We began with a nanobody that the model could not place with any confidence on its target, a DUF1643 domain-containing protein from Streptococcus. Every structure and outcome here comes from computation, and none from an experiment.

The target sequence: MLYYLKIENIVTYFLVIGMNPSTADEKEDNPTINKCISYAKSWGYGKVLMANLFTFRSTDPSILNYVSNPIGSDNDFYLQKSASEADLVIACWGNPGRLLNRDKEVISLISDLYCLKQNKNGTPHHPLYLPKETKPSPYIQ

The starting nanobody: EVQLVESGGGLVQAGGSLRLSCVASGIDISDDYLAWYRQPPGNERDWVATIYDGETEYADSVKGRFTVSRDNAKNTLYLQMNSLEPEDTATYYCWDEDDEIWGQGTLVTVSS

Modelled complex:
């Protein structure tokens, strides 16, 4: 599921790629989405889209180990299309994104990925609890 | 062998102060994303404070009372806790996101 921030007269948009949708993502005060909106405003973006490595909705990512087809059949196409239309693409799926080597699959599909922070193990940090002054940097593989 | 070891916990009266230390061995934590979490008795682990890239963030419940810092020469993360309240009673853990390692925890008990 995608979330939008729409600031009038600002047409630039950034795509955020997380781990998987949670039950809190549908609307309201999701802390992750609110953090991404705050960054978008700070960086001068008028629109925020959310996408995920996996489409299976769960608050607990560990459940994805027990789900049939957690990625979703159309998700690769959706990610590529959304990324091609975005002015900035931020990977932020965290350490859990290594599940089923899914992060590597998505990295191979999308060029010019950025992140908020790249961890020593190579994964891109989740947005929560990062400093508000954080700026995007190239995500290097 | 890689580990994080917290210390400095104990019993303190409300209004008091404690300084927690988290010493890393087997790894260099100098540029890592480091955080403090706490687990109140019978509850889940809650985020307390983060230090990364020279910047800090705090949970609202501790802002203005707690200060996170690091000493890279000693490979150590600190949490200075002032104006302690009984609600701060918890086991405090350090977390290194980059190395994916938790400390063993140190108990802080704040009595009224």
């Amino acid at each position: 599921m995608l979330y939008y921030l729409k600031i009038e007269n600002i047409v630039t948009y950034f795509l955020v790629i997380g781990m998987n949708p949670s039950t809190a993502d549908e609307k309201e005060d999701n802390p992750t989405i609110n953090k991404c909106i705050s960054y978008a405003k700070s960086w001068g973006y008028g629109k925020v889209l959310m996408a995920n490595l996996f489409t299976f909705r769960s608050t607990d990512p560990s459940i994805l180990n027990y789900v049939s087809n957690p990625i979703g059949s159309d998700n690769d196409f959706y990610l590529q299309k959304s990324a091609s239309e975005a002015d900035l693409v931020i990977a932020c799926w965290g350490n859990p994104g290594r599940l089923l080597n899914r992060d590597k699959e998505v990295i191979s599909l999308i060029s010019d990925l950025y992140c908020l922070k790249q961890n020593k193990n190579g994964t891109p940090h989740h947005p929560l609890y990062l400093p508000k002054e954080t700026k995007p940097s190239p995500y290097i593989q | 062998e890689v580990q994080l070891v917290e210390s400095g916990g104990g019993l303190v009266q409300a209004g008091g102060s404690l300084r927690l230390s988290c010493v890393a061995s087997g790894i260099d934590i100098s540029d890592d994303y480091l955080a403090w979490y706490r687990q109140p008795p019978g509850n889940e682990r809650d985020w307390v404070a983060t230090i990364y890239d020279g910047e800090t963030e705090y949970a609202d419940s501790v802002k203005g009372r707690f200060t996170v810092s690091r000493d890279n020469a000693k490979n150590t993360l600190y949490l200075q806790m002032n104006s302690l309240e009984p609600e701060d009673t918890a086991t405090y853990y350090c977390w290194d996101e980059d190395d994916e390692i938790w400390g063993q925890g140190t108990l802080v008990t704040v009595s009224s």

Residues are numbered sequentially along each chain, not by an antibody numbering scheme.

## Trial 1: D98R

The first change, D98R in the binder's CDR3, was predicted to diminish binding. It swapped a short, negative side chain for a long, positive one. Neither version settled into a dependable pose, so we had no contacts to explain the difference. The starting sequence remained the working design.

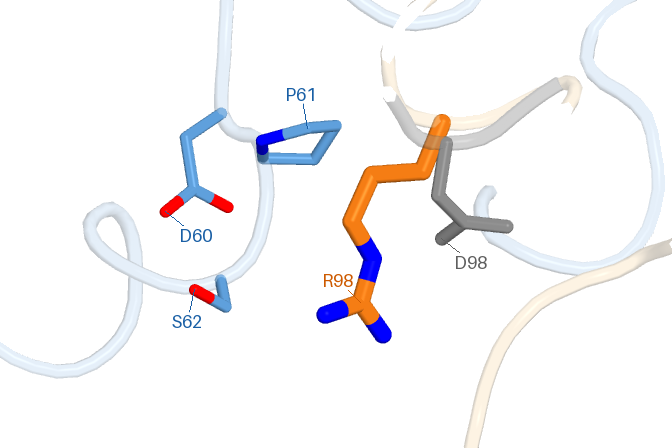
D98R near target D60, P61 and S62, with the old binder laid onto the new pose; in the close-ups, the old side chain is gray, the new one orange and the target's residues blue. In every panel, a dashed line is a polar contact in that particular model; the description keeps to bonds found in a majority of the models.

## Trial 2: E100D

With E100D, also in CDR3, the modelled interface improved greatly. The nanobody now had a definite pose, in which D100 packed against target N95 and formed a salt bridge with target R98, both helical residues. Aspartate has the same charge as glutamate but is one methylene shorter, so the gain probably came from where the carboxylate was held. We carried E100D forward.

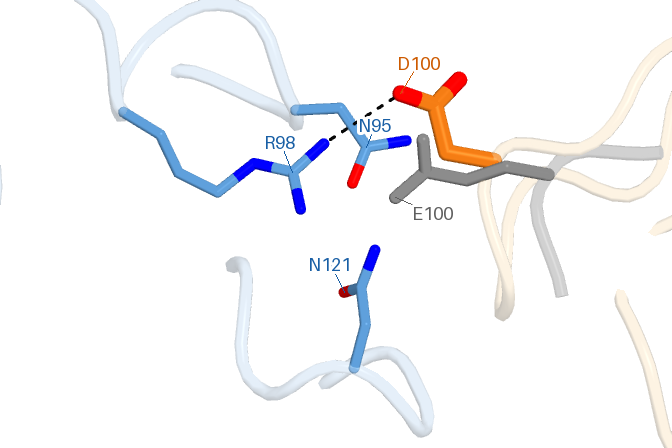
E100D, shown with target N95, R98 and N121.

## Trial 3: Y33Q

Y33Q, in CDR1, made the nanobody far less likely to bind, by the model. The tyrosine had rested against target H125, Y129 and L130 and hydrogen-bonded to the backbone of Y129. With glutamine, the pose became uncertain. Glutamine can form hydrogen bonds too, but it lacks the broad, rigid ring that this patch seemed to need. We kept Y33.

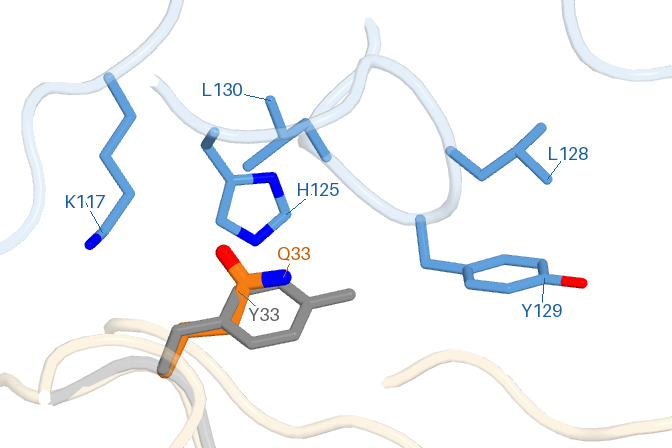
Y33Q beside target K117, H125, L128, Y129 and L130, with the variant laid onto the earlier design's pose.

## Trial 4: D98L

The modelled interaction got much weaker with D98L. In the working design, binder D98 was closely engaged with a target loop: it formed a salt bridge with K117, packed against N119 and K120, and hydrogen-bonded to the backbone of K120 and N121. Leucine is roughly the same shape, but its side chain offers neither charge nor hydrogen bonds, a likely reason the variant had no reliable placement. The aspartate stayed.

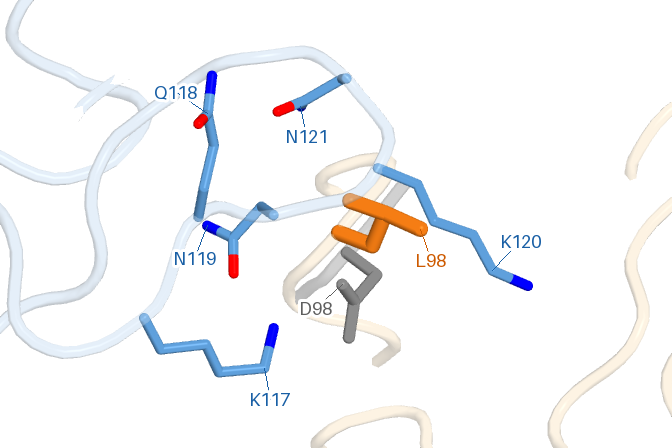
D98L with the target loop from K117 to N121, the variant laid onto the earlier design's pose.

## Trial 5: D100N

D100N was predicted to diminish binding sharply. Asparagine is nearly the same size as aspartate, but it is neutral and cannot make the salt bridge with target R98, and the model no longer settled on a pose. Together with trial 2, this suggested that the position needed both a negative charge and a short reach. D100 was retained.

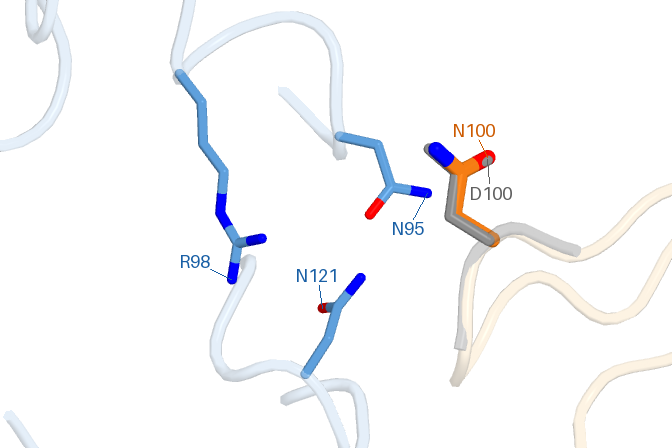
D100N, shown with target N95, R98 and N121.

## Trial 6: D32Y

Back in CDR1, D32Y caused the modelled interface to deteriorate badly. The aspartate had lain against target K120 and paired with its positive charge. Tyrosine removed that pairing and added bulk, and either could explain why the nanobody could no longer be placed with confidence. We kept D32.

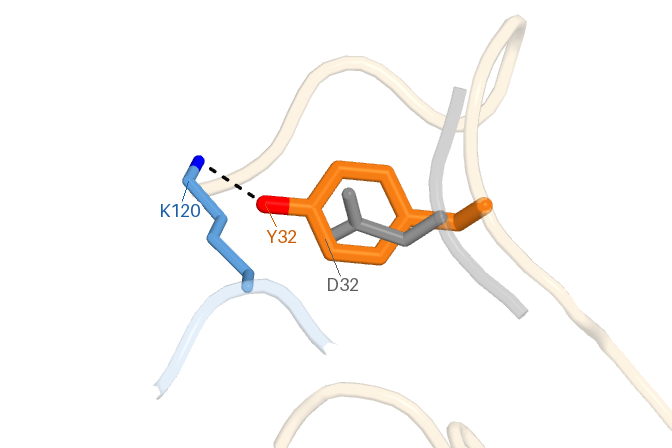
D32Y beside target K120.

## Trial 7: T50W

T50W, in CDR2, was predicted to boost binding. Threonine had only grazed target Y129, whereas tryptophan spread across Y129, L130 and P131. A tyrosine, a leucine and a proline make a largely nonpolar surface, and the big indole ring plausibly covered what threonine could not reach. Elsewhere, binder E97 gained packing against target N119, while binder Y52 lost its contact with target L130. The change joined E100D in the working design.

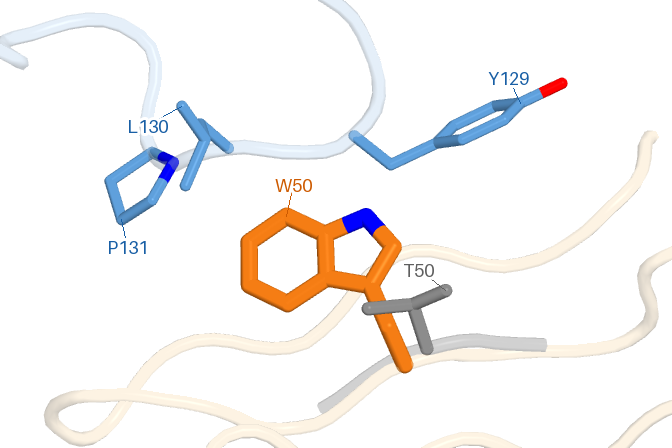
T50W, shown with target Y129, L130 and P131.

## Trial 8: Y33W

With Y33W, the modelled interaction got weaker. Like the tyrosine, tryptophan packed against target K117, H125 and Y129 and hydrogen-bonded to the backbone of Y129. It did not keep the contact with target L130, however, and binder D99 lost its salt bridge with target K120. An aromatic ring seemed able to hold the pose where glutamine had not, but the larger ring apparently fitted less well. Y33 stayed.

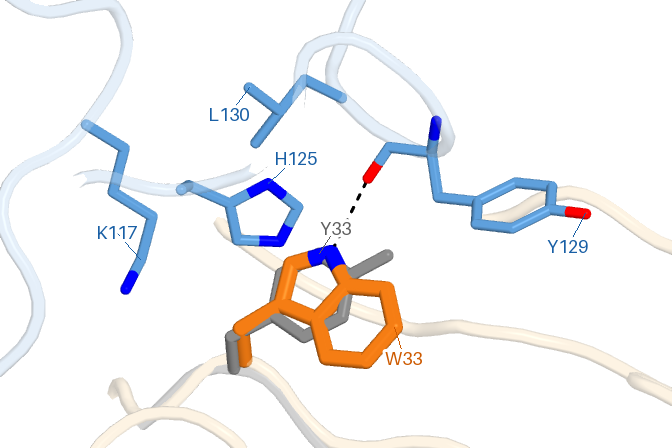
Y33W among target K117, H125, Y129 and L130.

## Trial 9: W50I

W50I left the nanobody much less likely to bind, by the model. Tryptophan had covered target Y129, L130 and P131; isoleucine gave no dependable pose. Being hydrophobic was apparently not enough without the broad ring. Still, the smaller threonine had supported a pose, so size alone does not explain so steep a drop. We kept W50.

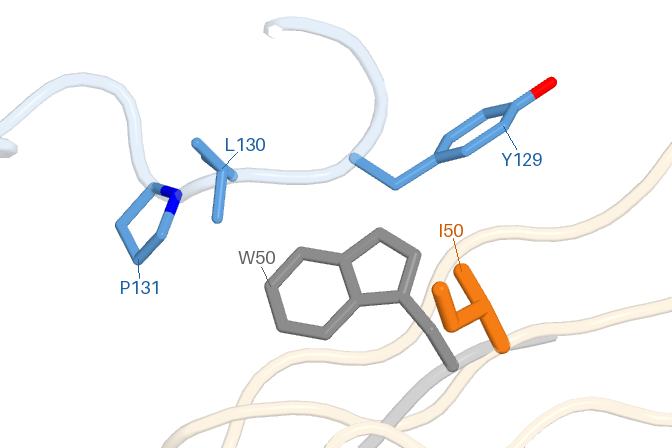
W50I, shown with target Y129, L130 and P131.

## Trial 10: D99W

The modelled interface improved with D99W, in CDR3. The aspartate's salt bridge with target K120 gave way to tryptophan packing against K120 and N121. Hydrogen bonds were also lost, from the backbone of binder D28 to target K120 and from binder D100 to target N95.

Why might that trade pay off? Lysine has a long hydrocarbon stem for a ring to lie against, and binder D32 was still there to pair with the charged tip of K120. The working design now carried E100D/T50W/D99W.

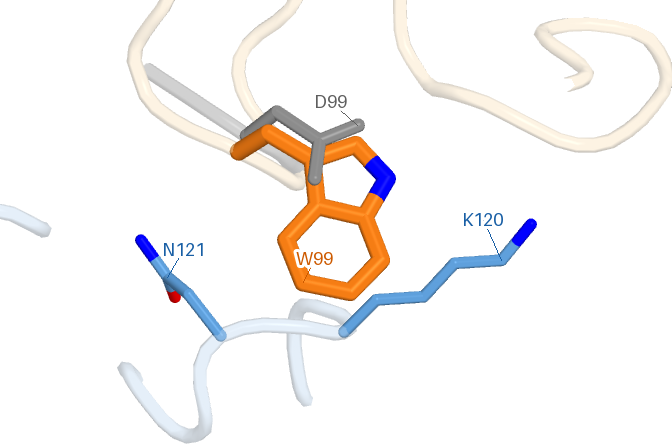
D99W beside target K120 and N121.

## Trial 11: D98N

D98N made the modelled interaction far weaker. Aspartate had held the salt bridge with target K117, along with packing and hydrogen bonds along the loop from N119 to N121. Asparagine preserves the size and some of the hydrogen-bonding ability, yet the pose became uncertain. This pointed more clearly than leucine had to the importance of the negative charge. D98 remained.

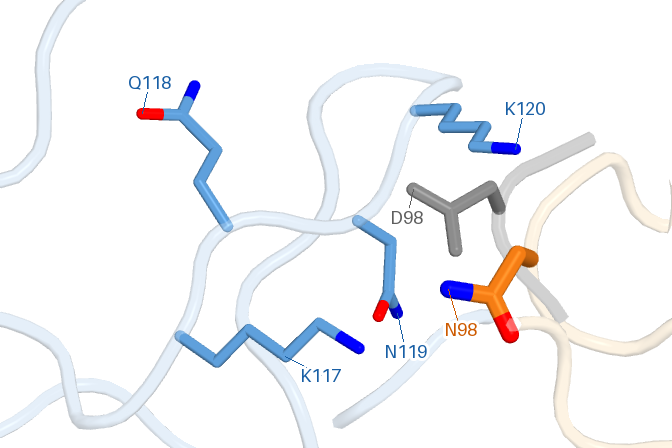
D98N, shown with target K117, Q118, N119 and K120.

## Trial 12: D98Y

D98Y was predicted to diminish binding severely. The model could not place the variant reliably. A tyrosine cannot replace the salt bridge with target K117, and its bulk may have disturbed the close approach of the binder's backbone to target K120 and N121. An aromatic ring had helped just next door, but here we kept the aspartate.

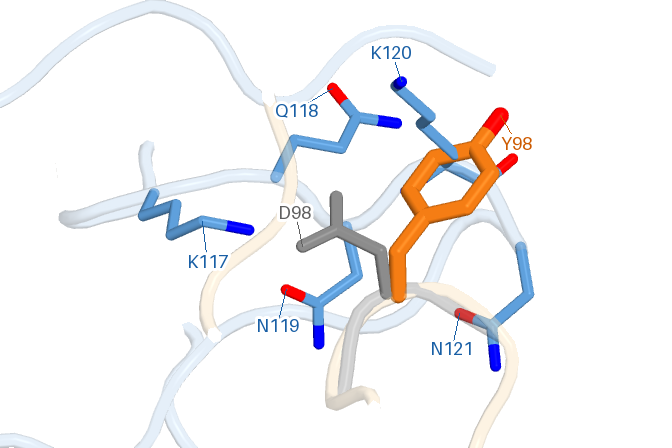
D98Y with the target loop from K117 to N121, the variant laid onto the earlier design's pose.

## Trial 13: E97M

With E97M, in CDR3, the modelled interface deteriorated greatly. Methionine packed against target N119 and H125, just as glutamate had. What disappeared were the hydrogen bond to H125 and the one from the binder's backbone to target N95. Filling the space was apparently insufficient without those polar contacts, and E97 was retained.

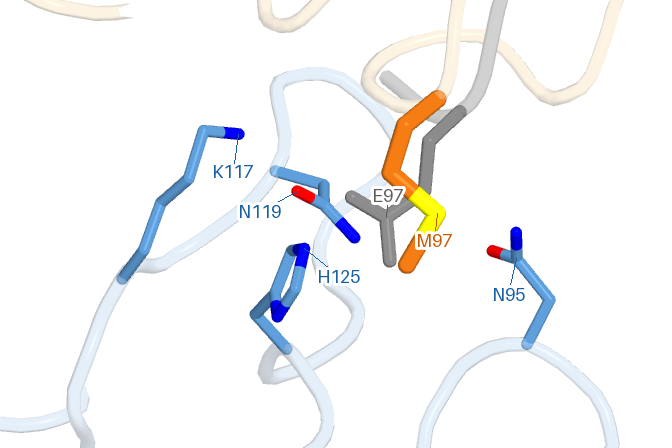
E97M among target N95, K117, N119 and H125.

## Trial 14: E97H

E97H made binding far less likely, by the model. Histidine can form hydrogen bonds, but this variant had no settled pose. Its ring is stiffer than glutamate and is not negatively charged, so it may have been unable to meet target H125 in the same way. We kept the glutamate.

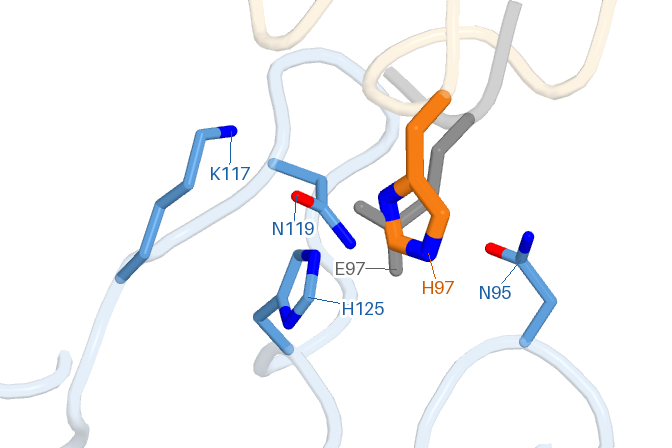
E97H among target N95, K117, N119 and H125.

## Trial 15: D32P

The modelled interaction got much weaker with D32P. The packing and salt bridge with target K120 vanished, and proline made no consistent contact of its own. Binder Y33 regained contact with target L130, but binder E55 came close to the like-charged target E133. Proline may also have constrained CDR1, although the simplest reading of both substitutions here was that K120 had lost its charge partner. D32 stayed.

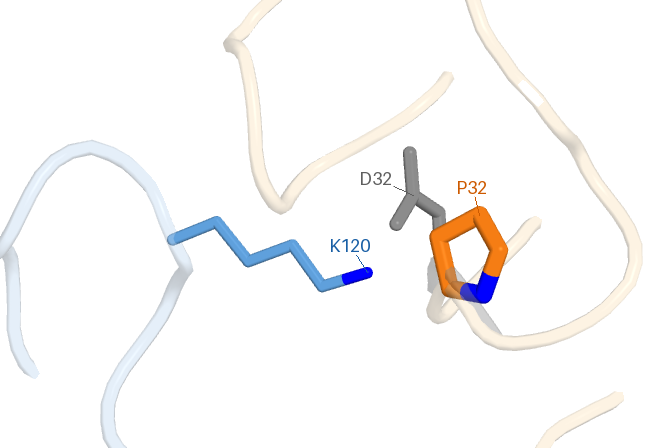
D32P beside target K120.

## What this target wants

The best design overall was E100D/T50W/D99W, with a confidently modelled interface and far stronger predicted binding than the start.

Its sequence: EVQLVESGGGLVQAGGSLRLSCVASGIDISDDYLAWYRQPPGNERDWVAWIYDGETEYADSVKGRFTVSRDNAKNTLYLQMNSLEPEDTATYYCWDEDWDIWGQGTLVTVSS

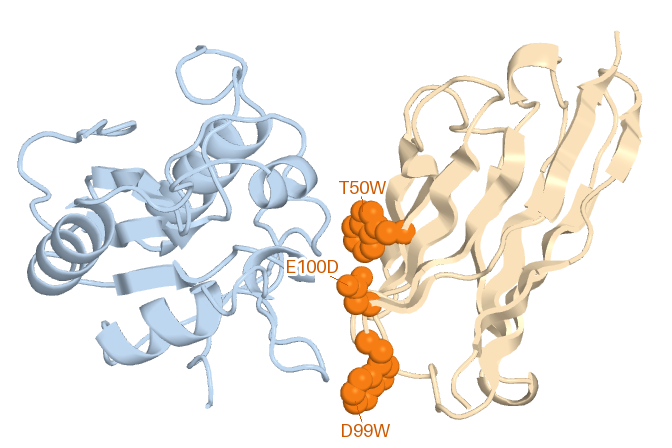
The whole final complex, with the target in pale blue, the binder in pale orange and the side chains that differ from the start as orange spheres.

The predictions favor short acidic side chains facing the target's positive charges: binder D32 at K120, D98 at K117 and D100 at R98. They also favor glutamate at binder position 97, where it hydrogen-bonds to target H125.

Alongside these, they favor aromatic rings. Binder Y33 sits against target K117, H125 and Y129, W50 covers target Y129 to P131, and W99 lies along target K120 and N121. Binder W47, Y52 and E55 add packing around that surface, though they were never varied.

By the model, the things to avoid are removing the charge at binder positions 32, 97, 98 or 100, lengthening D100 to glutamate, giving up the ring at 33 or 50, and enlarging Y33 to tryptophan. Position 99 was the one place where trading a salt bridge for aromatic packing was predicted to pay.